Reading a nanobody interface one mutation at a time

The target, an endonuclease domain-containing protein from Bacillota: MTGKHNKELTPIARRLRKDMTKEERHLWYDFLRGYPIRFLRQKVVGKYVVDFYCAAANLVVELDGSQHFEDAGRVCDAARTKFLQKYGLRVLRFANNDVMKNFEGVCTAIDKAVQEGMELLP

The starting binder, a nanobody: QLQLVESGGGLVQAGGSMRLSCAASGSFKTSASGWHRQAPGKQRELVAAIVLSSTTMDDSVKGRFTISRDNTKNTVYLQMNSLKVEDTAVYYCARSAIYNISRFTYWGQGTQVTVSS

Backbone model:
Amino acid sequence: MTGKHNKELTPIARRLRKDMTKEERHLWYDFLRGYPIRFLRQKVVGKYVVDFYCAAANLVVELDGSQHFEDAGRVCDAARTKFLQKYGLRVLRFANNDVMKNFEGVCTAIDKAVQEGMELLP
Amino acid sequence: QLQLVESGGGLVQAGGSMRLSCAASGSFKTSASGWHRQAPGKQRELVAAIVLSSTTMDDSVKGRFTISRDNTKNTVYLQMNSLKVEDTAVYYCARSAIYNISRFTYWGQGTQVTVSS
Repeated sequence: MTGKHNKELTPIARRLRKDMTKEERHLWYDFLRGYPIRFLRQKVVGKYVVDFYCAAANLVVELDGSQHFEDAGRVCDAARTKFLQKYGLRVLRFANNDVMKNFEGVCTAIDKAVQEGMELLP
Repeated sequence: QLQLVESGGGLVQAGGSMRLSCAASGSFKTSASGWHRQAPGKQRELVAAIVLSSTTMDDSVKGRFTISRDNTKNTVYLQMNSLKVEDTAVYYCARSAIYNISRFTYWGQGTQVTVSS
């Protein structure tokens, strides 16, 4: 969890929650929204807006093709991932095609990552 | 098409244990399973749910009940320990084809659990 909320990113996060891609809608409404462990959508974490975030497991889930933002605009995935990892967050990335064509595999991988992350926290 | 059959209910003394089972008939893949209960004069409430390997429990049963599943038997279990008179209710199993515990679409007929003091 970041120690600061970046107010300039709040409007971007709000718009992204309204303008989800079909893959983001599929993952959210058909899995994460009703998953027993809470996920948040388009969460501001430090200088980034992440697609899906699970605080209980220190886990970020991101879909390829989603817009990713920081204070200065879009950023490459490598720098974004390094930053999130320094915050103690694990980052899982899935291709949009996997969400649509292998939804069960995506859900199973997320579930496993949640369990692993929760085992590391008291 | 999908039928859920609960078993394992009955009468038990307070402090005792009981295991409920919910078997599904037919070839049907379910991703979310849960147990609800309804005591006389009360609303049906979620007791426990499981999605893949993640579970949630109502606070009143945490530490006493455990939900689990056996995918080879297409069966979901509710292990109930340290039973209290307040646990007396009809227990219903529920299933969904999606990984979402807010949209159970298949329900069993219910099994009575009675806890005597």

The site on the target combines helical residues, including Asp30, Phe103, Cys107 and Asp111, with the largely hydrophobic loop residues Phe31, Tyr35, Pro36 and Ile37. The nanobody meets it with two binding loops: CDR2 lies against the target's Tyr35, Pro36 and Asp111, CDR3 runs past Tyr29 and Gly34, and both touch Phe31 and Cys107. Each chain is numbered sequentially, without an antibody numbering scheme.

All structures and outcomes here are computed predictions, not assay results. Each step starts from the best design so far, and only improvements are carried forward.

1. Problem: If S54T goes into CDR2, is the complex predicted to be more or less stable? Solution: More stable, so the mutation is kept. Like serine, Thr54 hydrogen-bonds to the target's Tyr35, Asp111 and Gln115 and rests against Tyr35 and Pro36. It also reaches Ile37, suggesting that the extra methyl group adds packing while the hydroxyl keeps its job.

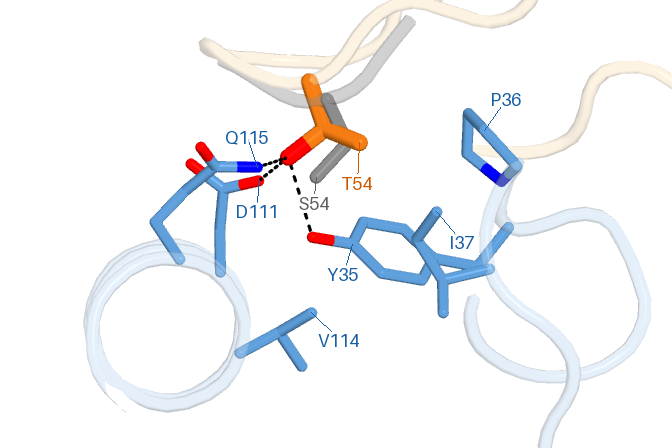
S54T, with the old side chain gray, the new one orange, and target residues Tyr35, Pro36, Ile37, Asp111 and Gln115 blue. Here and below, any dashes link polar atoms that lie close in one sampled model; the text follows the consensus of the predictions, so the two can differ.

2. Problem: Would adding A32T in CDR1 improve predicted binding? Solution: No, it is a lateral change, and Ala32 stays. Neither residue makes steady contact with the target. The binder's Tyr99 gains a contact with the target's Phe103, without evident benefit.

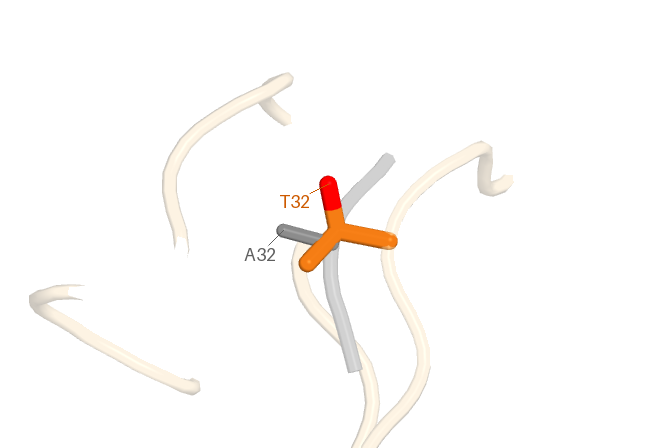
A32T, with no target residue close enough to draw.

3. Problem: Is L52M with S53Y, both in CDR2, a predicted upgrade? Solution: No, it is a downgrade. Met52 keeps leucine's contacts with the target's Cys107 and Asp111 but trades Phe31 for Thr108. Tyr53 bonds through its backbone to the target's Asp111 and Gln115, but serine's side-chain hydrogen bond to Asp111 is gone. Either loss could be responsible.

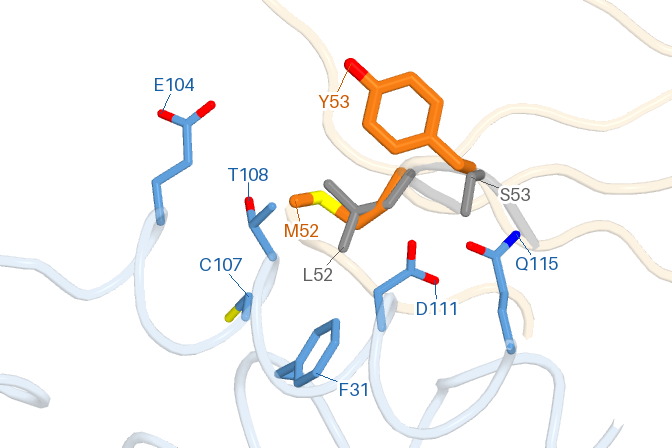
L52M and S53Y beside target residues Phe31, Cys107, Thr108, Asp111 and Gln115.

4. Problem: With M57Y in CDR2 and R103E in CDR3, is the modelled complex more or less stable? Solution: About equally stable. Neither position holds a steady contact before or after, which may be why even a charge reversal makes little difference in this design.

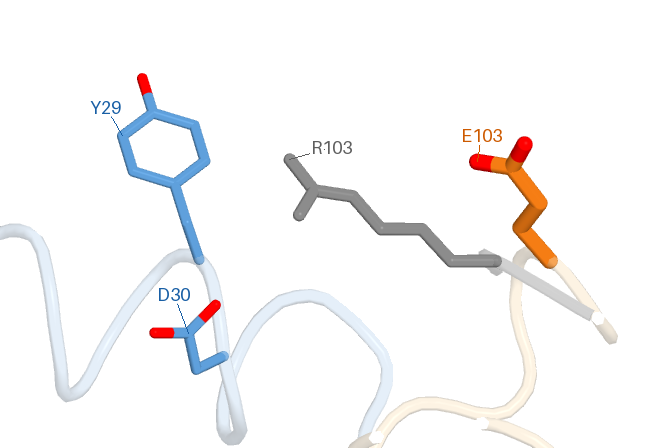
R103E beside target residues Tyr29 and Asp30.

5. Problem: Would swapping in L52M in CDR2 and Y99M in CDR3 improve predicted binding? Solution: No, it is a setback. Met52 again leaves the target's Phe31 for Thr108. Met99 still touches the target's Phe31 and Cys107 and exchanges Glu104 for Phe103, but lacks tyrosine's backbone hydrogen bond to Asp30. L52M is a suspect shared with step 3, though neither step isolates it.

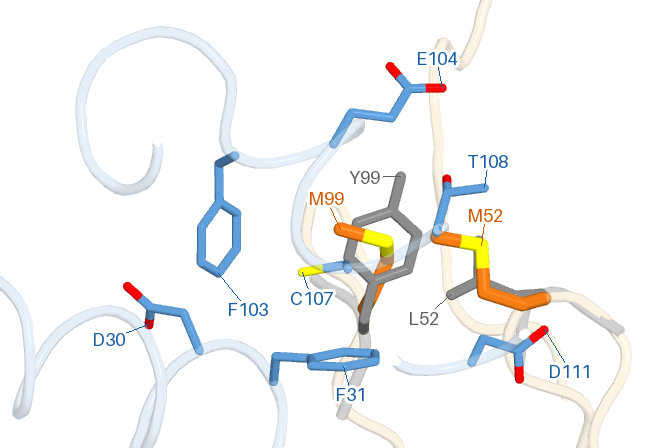
L52M and Y99M among target residues Asp30, Phe31, Phe103, Cys107 and Thr108.

6. Problem: Is T54N in CDR2 with S102Q in CDR3 a predicted upgrade? Solution: No, it is a large downgrade. Asn54 retains hydrogen bonds to the target's Tyr35 and Asp111 but loses the bond to Gln115 and the packing against Pro36. Binder residue 102 only grazes the target's Arg33 and Gly34 in either form. A poorly fitting amide at 54 seems the likelier cause, although the two effects cannot be separated.

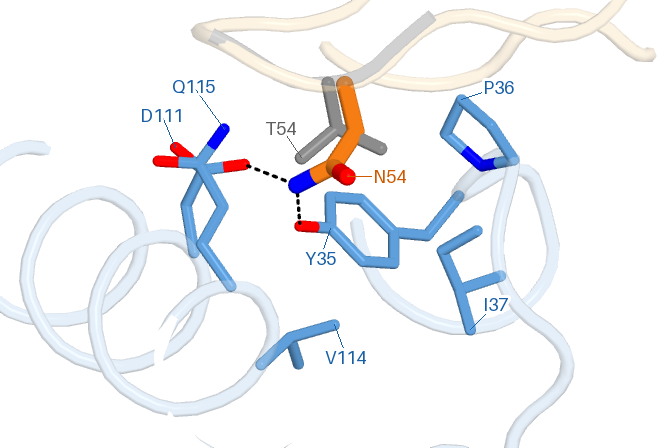
T54N among target residues Tyr35, Pro36, Ile37, Asp111 and Gln115.

7. Problem: If Y99S goes into CDR3, is the complex expected to be more or less stable? Solution: Less stable. Tyr99 lies against the target's Phe31, Glu104 and Cys107, whereas the small, polar serine merely brushes His26, Asp30 and Phe103. Its neighbours rearrange too: Asn100 lets go of the target's Tyr29 and Gly34, while Ile101 moves its backbone bond from Gly34 to Asp30 and settles against Phe31. The ring appears to help position the whole loop.

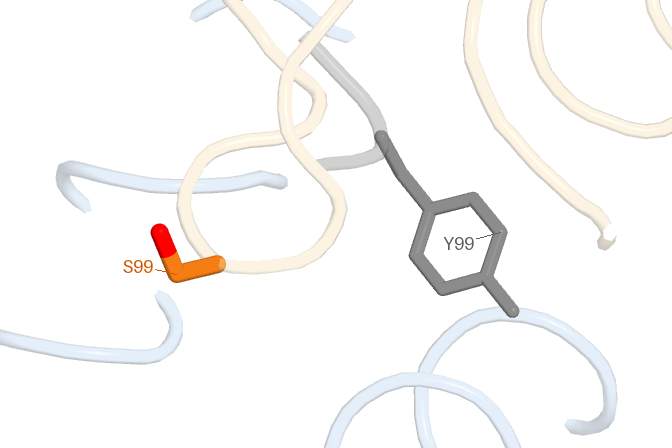
Y99S, with the old binder laid onto the new pose and no target residue near enough to draw.

8. Problem: Would the Y99I variant improve predicted binding? Solution: No, it is a major setback. Ile99 keeps contact with the target's Phe31 and Cys107 but loses Glu104 and the backbone bond to Asp30, and the binder's Asn100 comes off the target's Gly34. Hydrophobicity alone seems insufficient here. The contacts do not explain why isoleucine fares worse than serine.

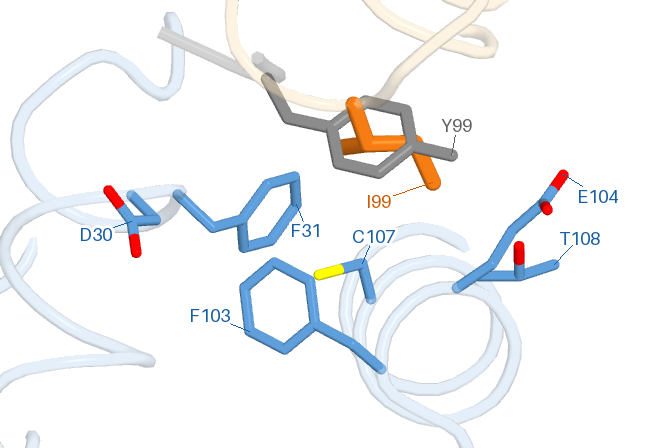
Y99I among target residues Asp30, Phe31, Phe103, Glu104 and Cys107.

9. Problem: Is V51L in CDR2 with R103L in CDR3 a predicted upgrade? Solution: No, it is a sideways move. Leu51 keeps valine's contacts with the target's Tyr35 and Pro36 and adds Phe31, while binder residue 103 remains without a steady partner. The binder's Tyr99 also reaches the target's Phe103. Extra contacts do not necessarily make a better design.

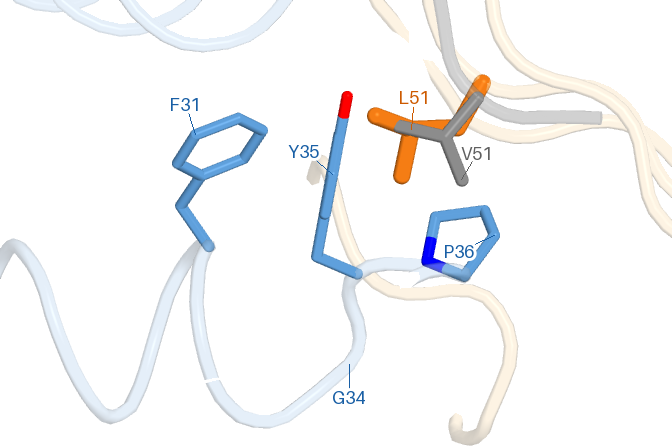
V51L beside target residues Phe31, Gly34, Tyr35 and Pro36.

10. Problem: With V51W in CDR2, is the modelled complex more or less stable? Solution: Far less stable. Val51 sits against the target's Tyr35 and Pro36, but the tryptophan variant cannot be placed reliably, so its contacts are unknown. A space that appears to accept leucine may be too small for a rigid double ring.

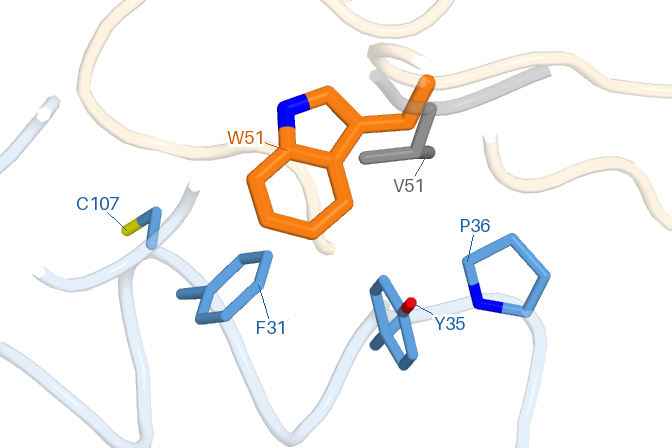
V51W laid onto the earlier design's pose, with target residues Phe31, Tyr35, Pro36 and Cys107.

11. Problem: Would Y99W and I101E together in CDR3 improve predicted binding? Solution: No, they are a severe setback. The binder shifts, leaving Trp99 with none of tyrosine's steady contacts. Ile101 bonds to the backbone of the target's Gly34 and touches Pro36, whereas Glu101 only skims Asp30. The binder's Asn100 also loses the target's Tyr29 and Gly34. Excess bulk at 99, a negative charge near Asp30, or both could be to blame.

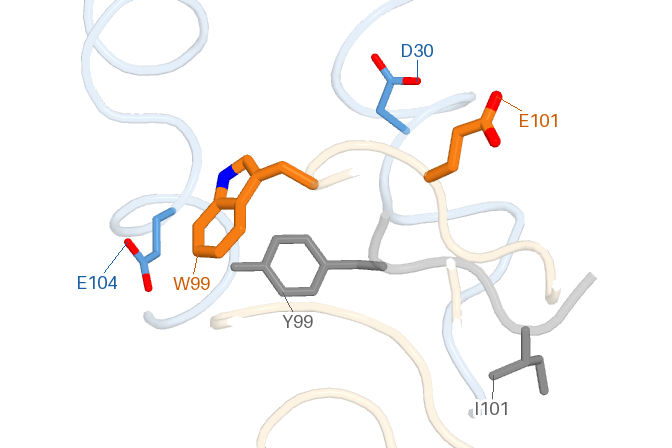
Y99W and I101E with target residues Asp30 and Glu104, the old binder laid onto the new pose.

12. Problem: Is L52Y with T56V, both in CDR2, a predicted upgrade? Solution: No, it is a steep downgrade. Leu52 normally nestles among the target's Phe31, Cys107 and Asp111, with Thr56 against the target's Pro36, but this variant has no dependable binding pose. Crowding by tyrosine is plausible, though T56V may contribute.

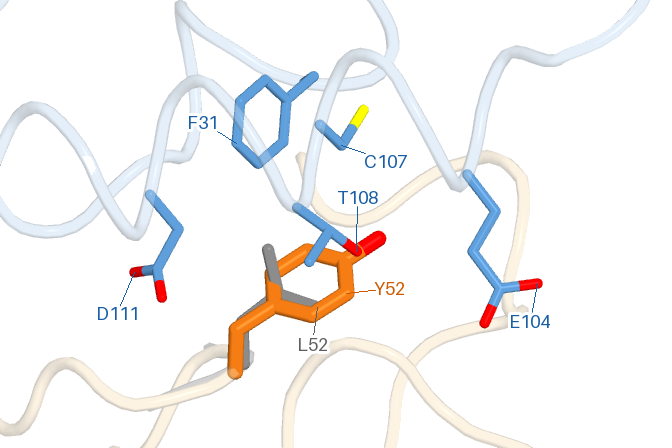
L52Y among target residues Phe31, Glu104, Cys107, Thr108 and Asp111.

13. Problem: If A97D and I98T go into CDR3, is the complex predicted to be more or less stable? Solution: More stable, and both join S54T in the best design so far. Residue 97 has no steady contact either way, and Thr98 leans on the target's Asp30 as isoleucine does. The binder's Tyr99 gains the target's Phe103, but that also happens without benefit in steps 2 and 9, so the contacts leave this gain unexplained.

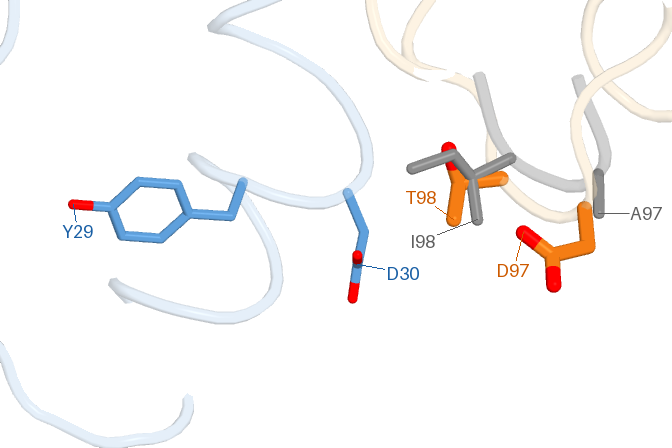
A97D and I98T beside target residues Tyr29 and Asp30.

14. Problem: Would adding A32T to this updated design improve predicted binding? Solution: Yes, it is an improvement, and it is kept. Thr32 in CDR1 still has no steady target contact. However, the binder's Arg103 now forms a salt bridge with the target's Asp30, while Thr54 slips off the target's Ile37. The effect is probably indirect, perhaps through loop positioning. Comparison with step 2 shows that a mutation's value can depend on the surrounding sequence.

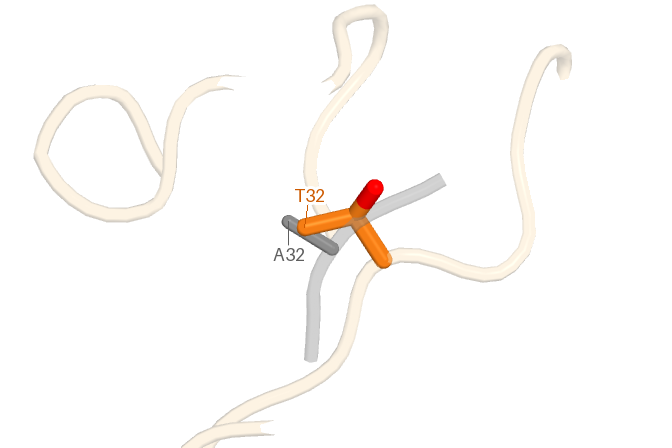
A32T, with no target residue within drawing range.

15. Problem: Is R103W in CDR3 a predicted upgrade? Solution: No, it is a large downgrade. Uncharged tryptophan gives up the salt bridge to the target's Asp30 and finds no steady partner. The binder's Thr98 and Tyr99 also lose their hold on Asp30, and Leu52 loses a contact with the target's Thr108. Replacing arginine may be tolerated in steps 4 and 9 because there is no bridge to lose there.

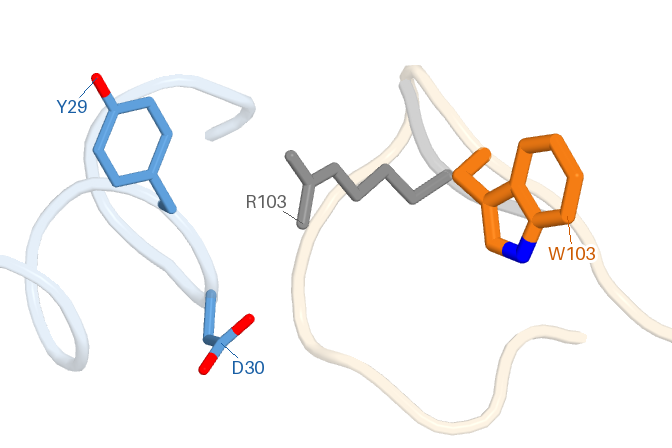
R103W beside target residues Tyr29 and Asp30.

16. Problem: With Y99F in CDR3, is the modelled complex more or less stable? Solution: About equally stable, so Tyr99 stays. Phe99 preserves the backbone bond to the target's Asp30 and the packing against Phe31, Phe103, Glu104 and Cys107. The six-membered ring seems to be what matters, with the hydroxyl dispensable.

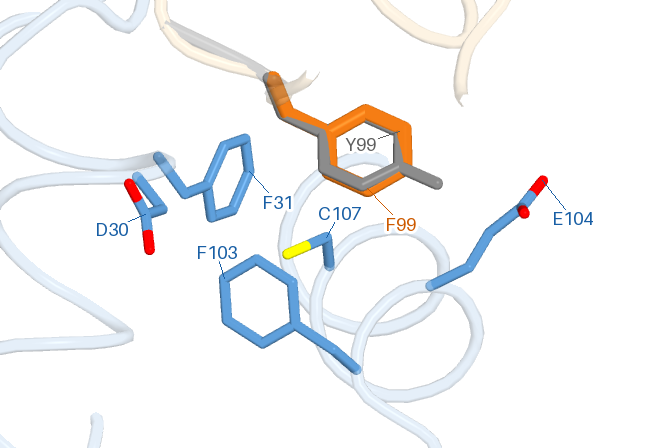
Y99F among target residues Asp30, Phe31, Phe103, Glu104 and Cys107.

17. Problem: Would swapping in L52A in CDR2 improve predicted binding? Solution: No, it is a major setback. Leu52 spans the target's Phe31, Cys107, Thr108 and Asp111, and with alanine no reliable pose emerges. A lone methyl group is probably too short to cover this patch.

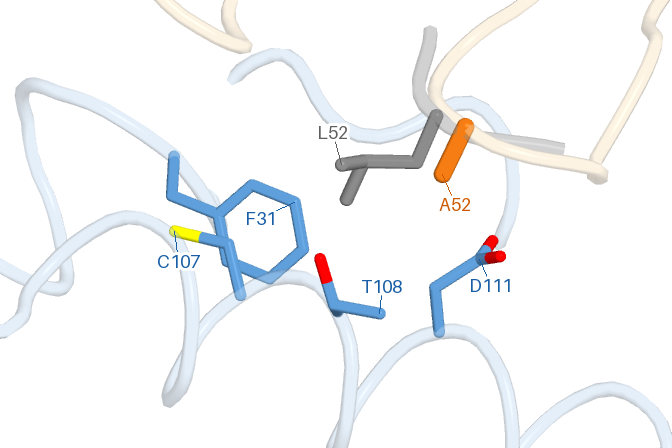
L52A beside target residues Phe31, Cys107, Thr108 and Asp111.

18. Problem: Is I101S in CDR3 a predicted upgrade? Solution: No, it is a sharp downgrade. Ser101 keeps the backbone bond to the target's Gly34 and adds a side-chain bond there, but loses isoleucine's packing against Pro36. Elsewhere, Thr54 regains the target's Ile37 and Leu52 loses the target's Thr108. The new hydrogen bond apparently cannot replace the hydrophobic contact.

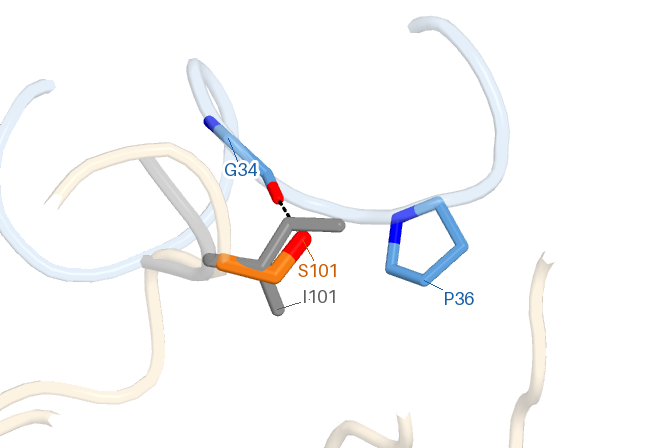
I101S beside target residues Gly34 and Pro36.

The best design overall carries A32T, S54T, A97D and I98T. It is predicted to bind far better than the start, with a confidently modelled interface.

Its sequence: QLQLVESGGGLVQAGGSMRLSCAASGSFKTSTSGWHRQAPGKQRELVAAIVLSTTTMDDSVKGRFTISRDNTKNTVYLQMNSLKVEDTAVYYCARSDTYNISRFTYWGQGTQVTVSS

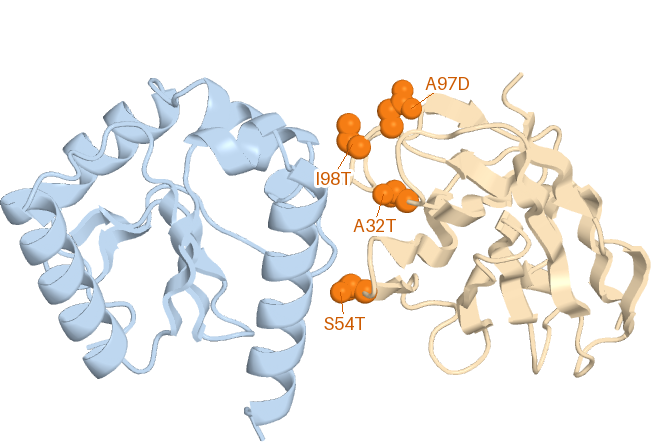
The whole final complex, with the target pale blue, the binder pale orange, and side chains that differ from the start as orange spheres.

In CDR2, the predictions favor medium-sized hydrophobic side chains next to small hydroxyl-bearing ones. Leu52 covers the target's Phe31 and Cys107, and valine or perhaps leucine at 51 meets Tyr35 and Pro36. Ser53 and Thr54 hydrogen-bond to the target's Asp111, with threonine preferred over serine at 54.

In CDR3, they favor tyrosine or phenylalanine at 99 against the target's Phe31, Phe103 and Cys107, and isoleucine at 101 against Pro36. Binder residues 99 to 101 also hydrogen-bond to the target's backbone at Asp30, Tyr29 and Gly34. The binder's Asp97 and Thr98 help as a pair, and once Thr32 joins them, Arg103 supplies a positive charge for the target's Asp30.

The predictions argue against tryptophan at binder positions 51 or 103, alanine at 52, serine or isoleucine at 99, and serine at 101. Methionine or tyrosine at 52, asparagine at 54, tryptophan at 99 and glutamate at 101 also look risky, though that evidence comes only from paired mutations.